# Mutating a minibinder against a PepSY domain-containing protein

The target was a PepSY domain-containing protein from Weeksellaceae; the sequence used may represent just one of its domains.

Target sequence: MITKEQALENVKKYLEERKRNYIRIAKVDEIKLKENTKVPYPFSKYYEKEKNMYNVYYDVERGYDEIPYFVYIDAETGEVLFTMTEHGYAEDWED

The binding site lay across several strands and their adjoining loops, mixing hydrophobic side chains with charged ones. Facing it was a 91-residue minibinder.

Starting binder: GDFSVFVRKSKRRLPDGSPEYRFFIQEDVNAVWLFSYKELEEYIKELEKSEDEDYRLLAKVLKVIMEYVRKNPRSPVRFPIDMDEIRRELQ

Structure prediction before any mutation:
């Protein structure tokens, strides 16, 4: 498995590549491992496959509120899988 | 499964001028729901009426968290909820 430090670095690179700004990002000690869990994102090539995933949140400012978005990373490969939000998956918002 | 409550700040104010907070309840990897104080109180009342004992326990935990945040307003903060651990502690 990749380390939590590597997972955080991969998320930062992913966010930078997509020009996603944030006001906060998870610290390493806030990163949690979810084991043997089905990927819920219907447009992922891994949809419904079990994976070990790290969860790294980042906070954005939207309107009046600070809002967490939750990035999930394949703990074995370091690939970002999807970003869960209260409005669905952030990957679906991209142009 | 596992739950977490994330508490975040709003620029909006309650009628008494105090800061308003938002509660994001994350259910495992599947979903996130956003609640105001009032919406969370209503959700807790619904959970208290559930036939499922786990939802009634969740209601108790959410109530404690909400009351704690009212007395100790802080953000950002996360409250993990491990239902198995909570059940064991109530023995």
């Amino acid at each position: 498995m990749i380390t939590k430090e590597q997972a955080l670095e991969n998320v930062k690179k992913y966010l930078e590549e997509r020009k996603r700004n944030y006001i906060r990002i998870a610290k390493v000690d806030e990163i949690k491992l979810k084991e043997n869990t089905k990927v819920p994102y219907p447009f992922s090539k891994y949809y419904e496959k079990e994976k070990n995933m790290y969860n790294v949140y980042y906070d954005v400012e939207r309107g009046y509120d600070e809002i967490p978005y939750f990035v999930y990373i394949d703990a074995e490969t370091g690939e970002v899988l999807f970003t869960m939000t209260e409005h669905g998956y952030a990957e679906d918002w991209e142009d | 499964g596992d739950f977490s409550v994330f508490v975040r700040k709003s620029k909006r104010r309650l009628p008494d001028g105090s800061p308003e907070y938002r509660f994001f309840i994350q259910e495992d990897v599947n979903a996130v729901w956003l609640f105001s104080y009032k919406e969370l109180e209503e959700y807790i009342k619904e959970l208290e009426k559930s036939e499922d004992e786990d939802y009634r326990l969740l209601a108790k935990v959410l109530k404690v968290i909400m009351e704690y945040v009212r007395k100790n307003p802080r953000s950002p903060v996360r409250f993990p909820i491990d239902m198995d651990e909570i059940r064991r502690e109530l023995q």

All structures and binding effects described here were inferred by computation, not observed in experiments. Each design was made from, and compared with, the parent sequence, meaning the best one so far. Mutations always refer to the binder.

## Design 1: V29D and F35Y

In the binder's loops, V29 rested against target T37, P40 and Y72, while F35 had no steady partner. The design was predicted to bind more tightly and became the parent sequence. D29 kept only target T37, but Y35 met target I67 and hydrogen-bonded to E86. Tyrosine's added hydroxyl may explain the gain, though neither mutation was tested alone.

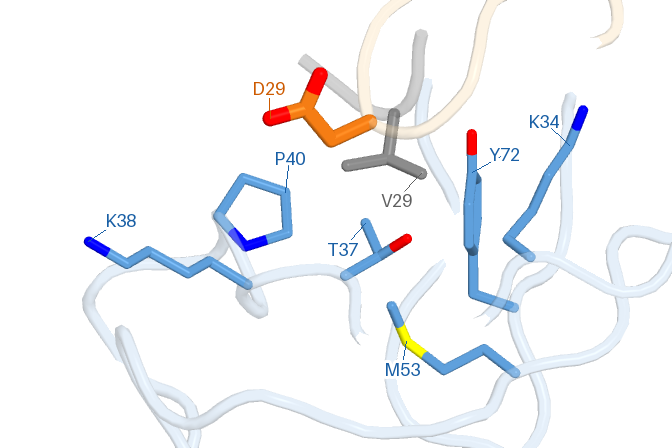
V29D near target T37, P40 and Y72, with the old side chain gray, the new one orange and target residues blue. Each close-up shows one of several predicted models, with close polar atoms joined by dashes; the description keeps to bonds found in a majority of the models.

## Design 2: F24L, Q26D and Y35A

F24 lay on target I67 and P68, Q26 contacted target K34, N55 and F70, and Y35 reached target I67 and E86. Replacing all three was predicted to weaken binding greatly. No reliable arrangement of the complex emerged; removing two aromatic rings may have cost too much packing.

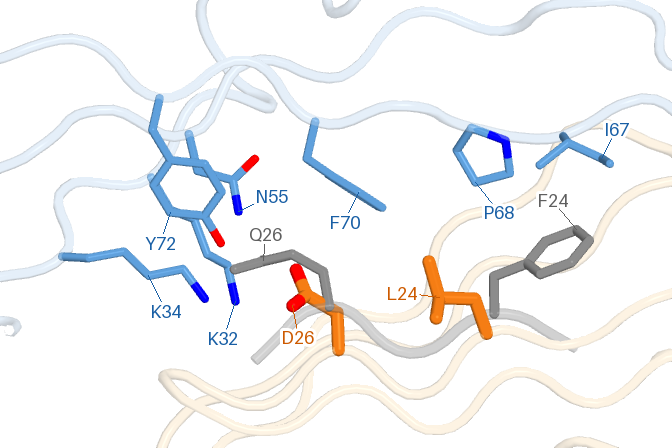
Q26D and F24L near target K34, I67, P68 and F70.

## Design 3: R22K, N30L and A31L

R22 formed a salt bridge with target D65, N30 grazed target Y72 and M84, and A31 sat against target F70. This design was expected to be a much weaker binder. Its placement was uncertain, so crowding by the leucines is only a guess.

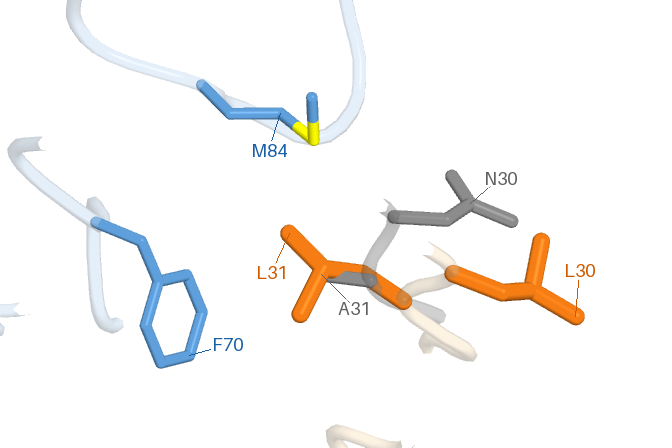
A31L and N30L beside target F70 and M84.

## Design 4: S10P and D29E

S10 hydrogen-bonded to target D65 and the backbone of Y64, while binder D29 touched target T37. The pair was predicted to weaken binding sharply. P10 only brushed serine's partners, and E29 shifted to target P40. Proline cannot donate hydrogen bonds, which probably contributed.

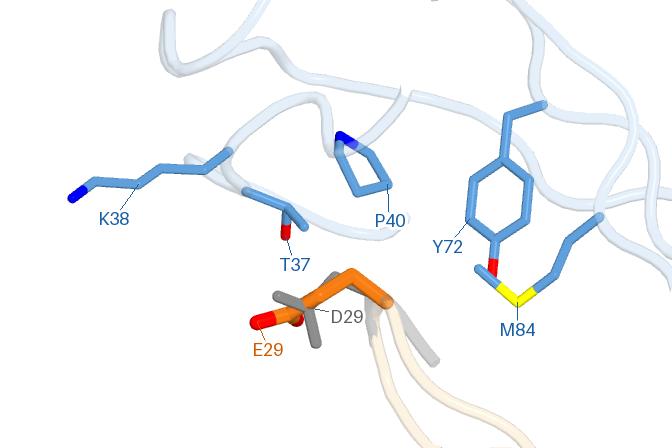
D29E near target T37, K38 and P40.

## Design 5: R12Q and D29E

Loop residue R12 leaned on target Y64, and binder D29 on target T37. The design was predicted to bind more weakly. Both contacts survived and E29 also reached target P40, but binder D2 lost a backbone hydrogen bond to target K34. That bond vanished in both D29E designs, hinting at an indirect cost.

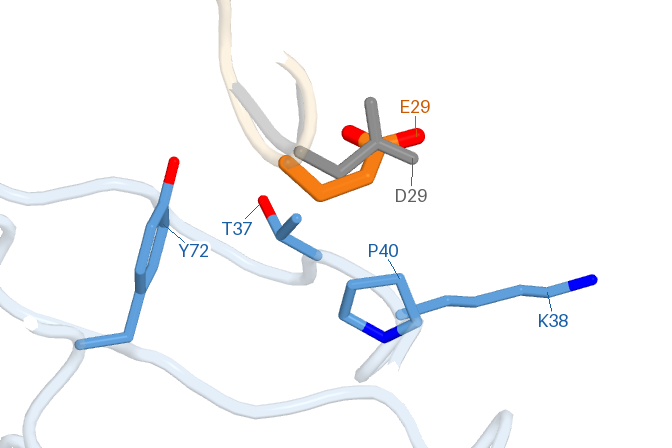
D29E beside target T37, P40 and Y72.

## Design 6: R12Q, P80A and D82E

R12 touched target Y64, P80 skimmed target E30, and D82 formed a salt bridge with target K32. The result was expected to be a weaker binder. Q12 retained its partner, but neither A80 nor E82 held a steady contact, making the lost charge pair a plausible cause.

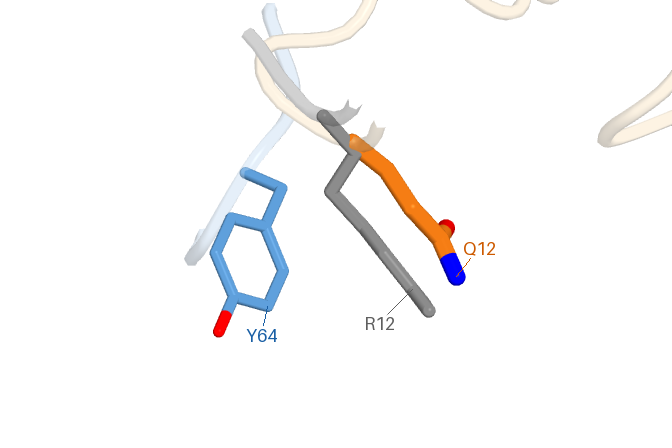
R12Q beside target Y64.

## Design 7: R8K and S10E

On the first strand, R8 paired with target D59 near the like-charged R24; S10 hydrogen-bonded to target Y64 and D65. These mutations were predicted to weaken binding greatly. No dependable pose was found, though glutamate might be repelled by target D65.

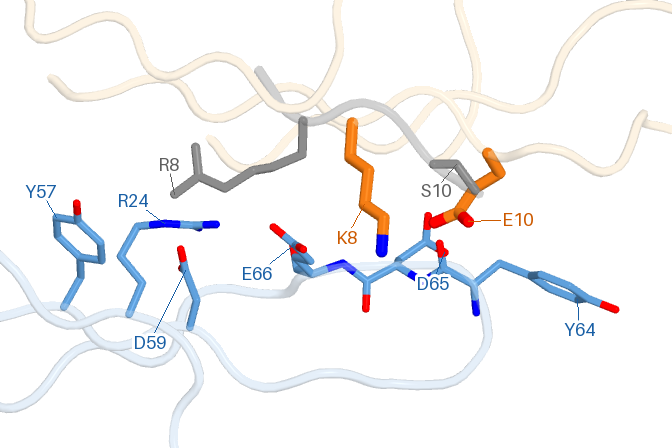
R8K and S10E laid onto the parent sequence's pose, near target R24, D59, Y64 and D65.

## Design 8: R8F and D82I

R8 and D82 formed salt bridges with target D59 and K32, respectively. The design was predicted to bind far more weakly. Its contacts could not be assigned confidently, but hydrophobic side chains cannot replace either charge pair, a likely penalty.

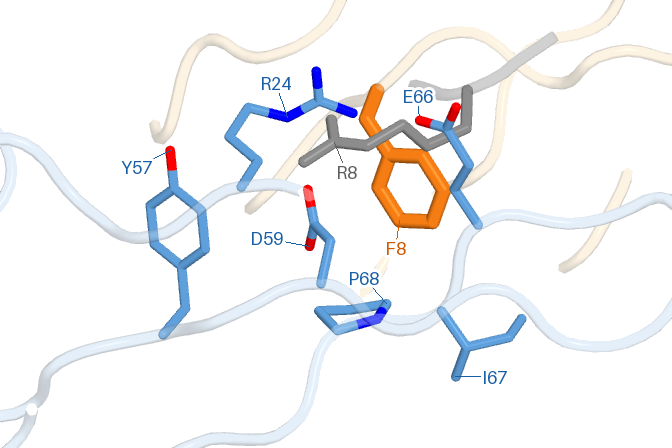
R8F near target R24, Y57 and D59.

## Design 9: Q26L and P76R

On the second strand, Q26 hydrogen-bonded to target K34 and lay against N55 and F70; P76 had no steady partner. The pair was predicted to strengthen binding and was carried forward. L26 kept the packing without the hydrogen bond, suggesting that a nonpolar side chain suited target F70. R76 made no steady contact, but nearby binder R78 gained a salt bridge with target D29, so either mutation could have helped.

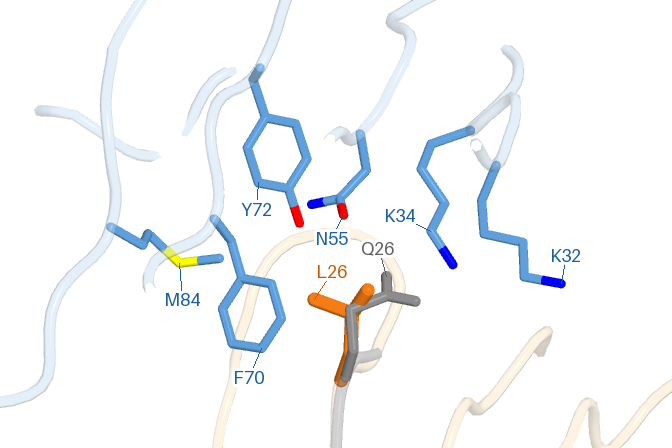
Q26L near target K34, N55 and F70.

## Design 10: A31V, P80D and E89R

A31 touched target F70, P80 now rested on target Y57, and helical E89 had no steady partner. This design was expected to be a stronger binder and became the parent sequence. V31 reached target M84 as well as F70, D80 formed a salt bridge with target K32, and R89 remained unengaged. Fuller packing and the new charge pair plausibly outweighed contacts lost by binder D2 and Y35.

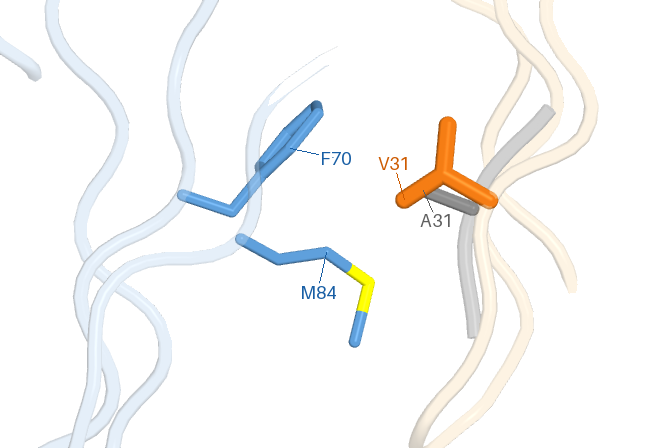
A31V beside target F70 and M84.

## Design 11: R8P and L26F

R8 paired with target D59, and L26 lay on target F70. The design was predicted to bind much more weakly and could not be placed reliably. Proline removed the charge and may have distorted the strand, while phenylalanine's share was unclear.

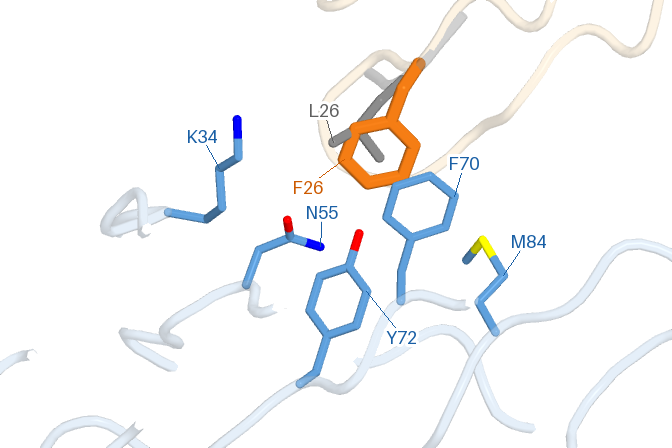
L26F near target N55, F70 and Y72.

## Design 12: S10K and L26N

S10 hydrogen-bonded to target Y64 and D65, while L26 touched target F70. Together, the mutations were predicted to weaken binding severely. N26 added a hydrogen bond to target Y72, but K10 lost serine's bonds, and binder K11 lost its salt bridge to target E61 and backbone bond to Y64. The loop appeared to need a small residue at position 10.

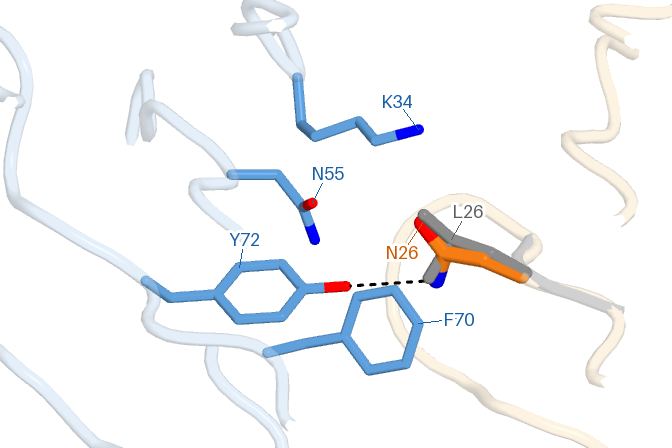
L26N among target K34, N55, F70 and Y72.

## Design 13: F24M and R76K

F24 covered target I67 and P68, and R76 now lay against target R24. The design was expected to be a far weaker binder. K76 kept arginine's contacts, whereas M24 lost target I67, suggesting that a flexible chain replaced the flat ring poorly.

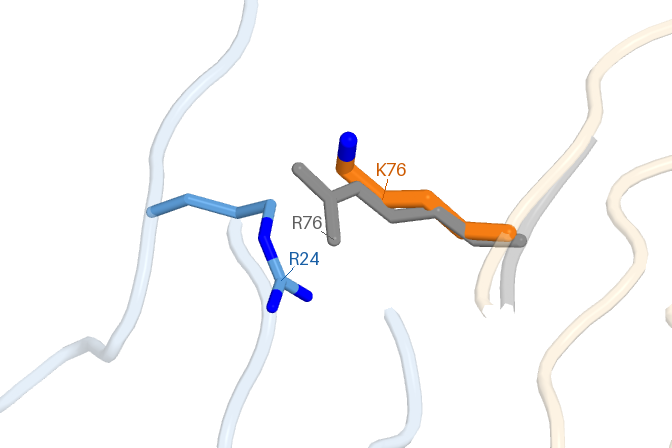
R76K beside target R24.

## Design 14: R12S and F24H

R12 rested on target Y64, and F24 on target I67 and P68. Predicted binding was essentially unchanged, and the parent sequence was retained. H24 kept both partners, consistent with a preference for a ring. S12 only grazed target Y64, so arginine's packing seemed dispensable.

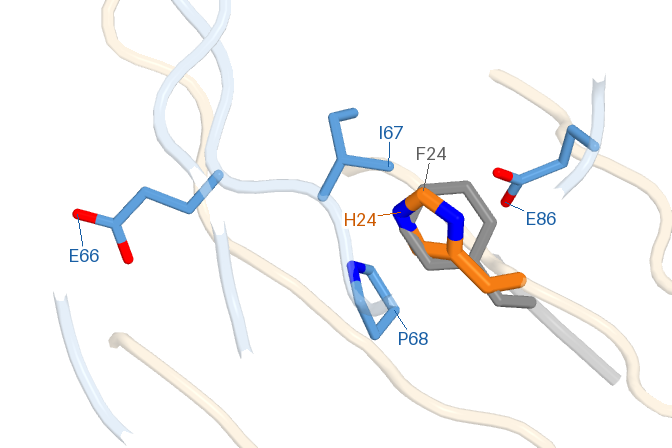
F24H near target I67 and P68.

## Design 15: R78V and D80W

On the fourth strand, R78 hydrogen-bonded to the backbone of target E30 and sat near K32, the salt-bridge partner of binder D80. The design was predicted to bind more weakly. V78 lost contact, while W80 lay against target E30 and K32. Bulk apparently did not make up for the polar bonds.

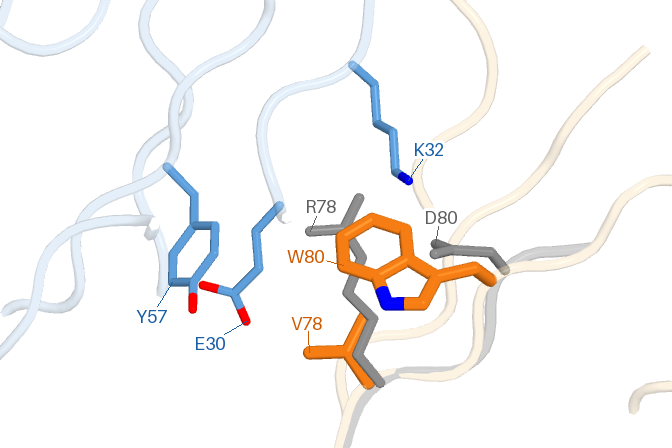
D80W and R78V near target E30, K32 and Y57.

## Design 16: F6A, R8Y and D80S

F6 lay against target Y57 and F70, while R8 and D80 paired with target D59 and K32. The combination was predicted to weaken binding. A6 lost contact, and Y8 and S80 exchanged salt bridges for hydrogen bonds. Y8 also spread over target E66, I67 and P68, perhaps cushioning those losses.

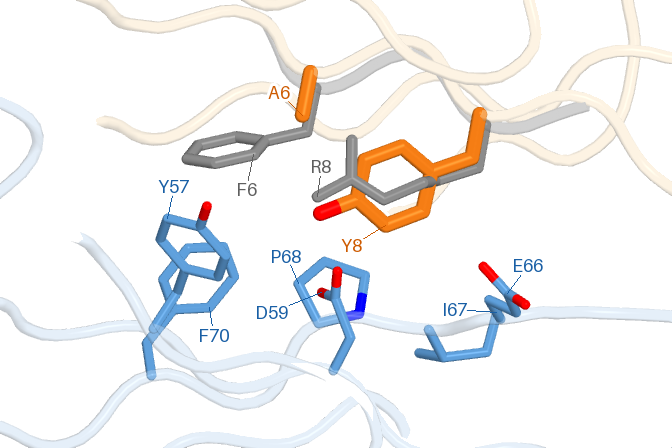
R8Y and F6A near target Y57, D59, P68 and F70.

## Design 17: S10Y, R22K and L26Q

S10 hydrogen-bonded to target Y64 and D65, R22 paired with target D65, and L26 touched target F70. This was expected to be a much weaker binder. K22 kept the salt bridge, and Q26 hydrogen-bonded to target N55 and Y72. However, Y10 lost serine's bonds and binder K11 its backbone bond to target Y64, again implicating the loop.

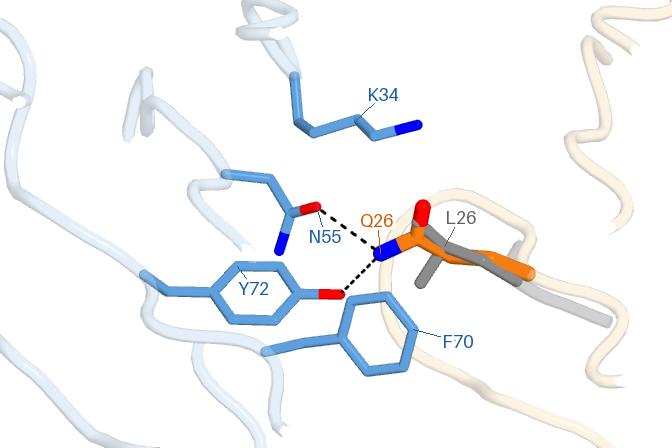
L26Q near target N55, F70 and Y72.

## Design 18: K11A, L26F and R76M

K11 contacted target Y64 and formed a salt bridge with E61; L26 touched target F70, and R76 target R24. The design was predicted to bind far more weakly. A11 kept only target Y64, M76 stayed against target R24, and F26 added target K34, N55 and Y72. Binder D29 and V31 lost target P40 and M84, respectively, so crowding by F26 may have compounded the missing salt bridge.

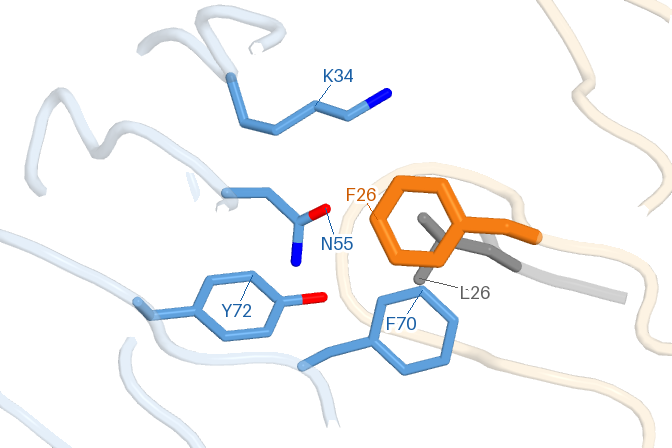
L26F among target K34, N55, F70 and Y72.

## What this target wants from a binder

Design 10 was the best overall and was predicted to bind far more tightly than the start, with a confidently modelled interface. It carried Q26L, V29D, A31V, F35Y, P76R, P80D and E89R.

Final binder: GDFSVFVRKSKRRLPDGSPEYRFFILEDDNVVWLYSYKELEEYIKELEKSEDEDYRLLAKVLKVIMEYVRKNPRSRVRFDIDMDEIRRRLQ

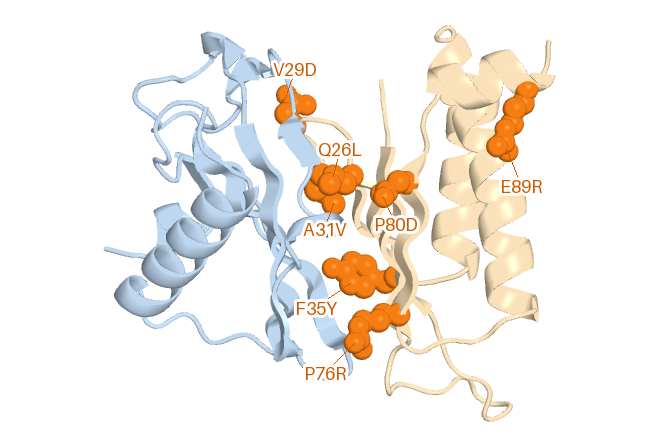
The final complex, with the target pale blue, the binder pale orange and side chains that differ from the start as orange spheres.

Because mutations came in groups, preferences at single positions remain inferences. The predictions favored covering the target's hydrophobic patch of Y57, I67, P68, F70 and M84 with binder rings at positions 6 and 24 and moderately sized nonpolar residues at 26 and 31. Binder W33 also lay there but was never varied.

Around that patch, they favored matched polar partners: binder S10 and R22 for target D65, K11 for target E61, R8 for target D59, Y35 for target E86, R78 for the backbone of target E30, and D80 for target K32. They disfavored proline or larger side chains in place of binder S10, losing the ring at 24, phenylalanine at 26, and trading salt bridges for hydrophobic bulk.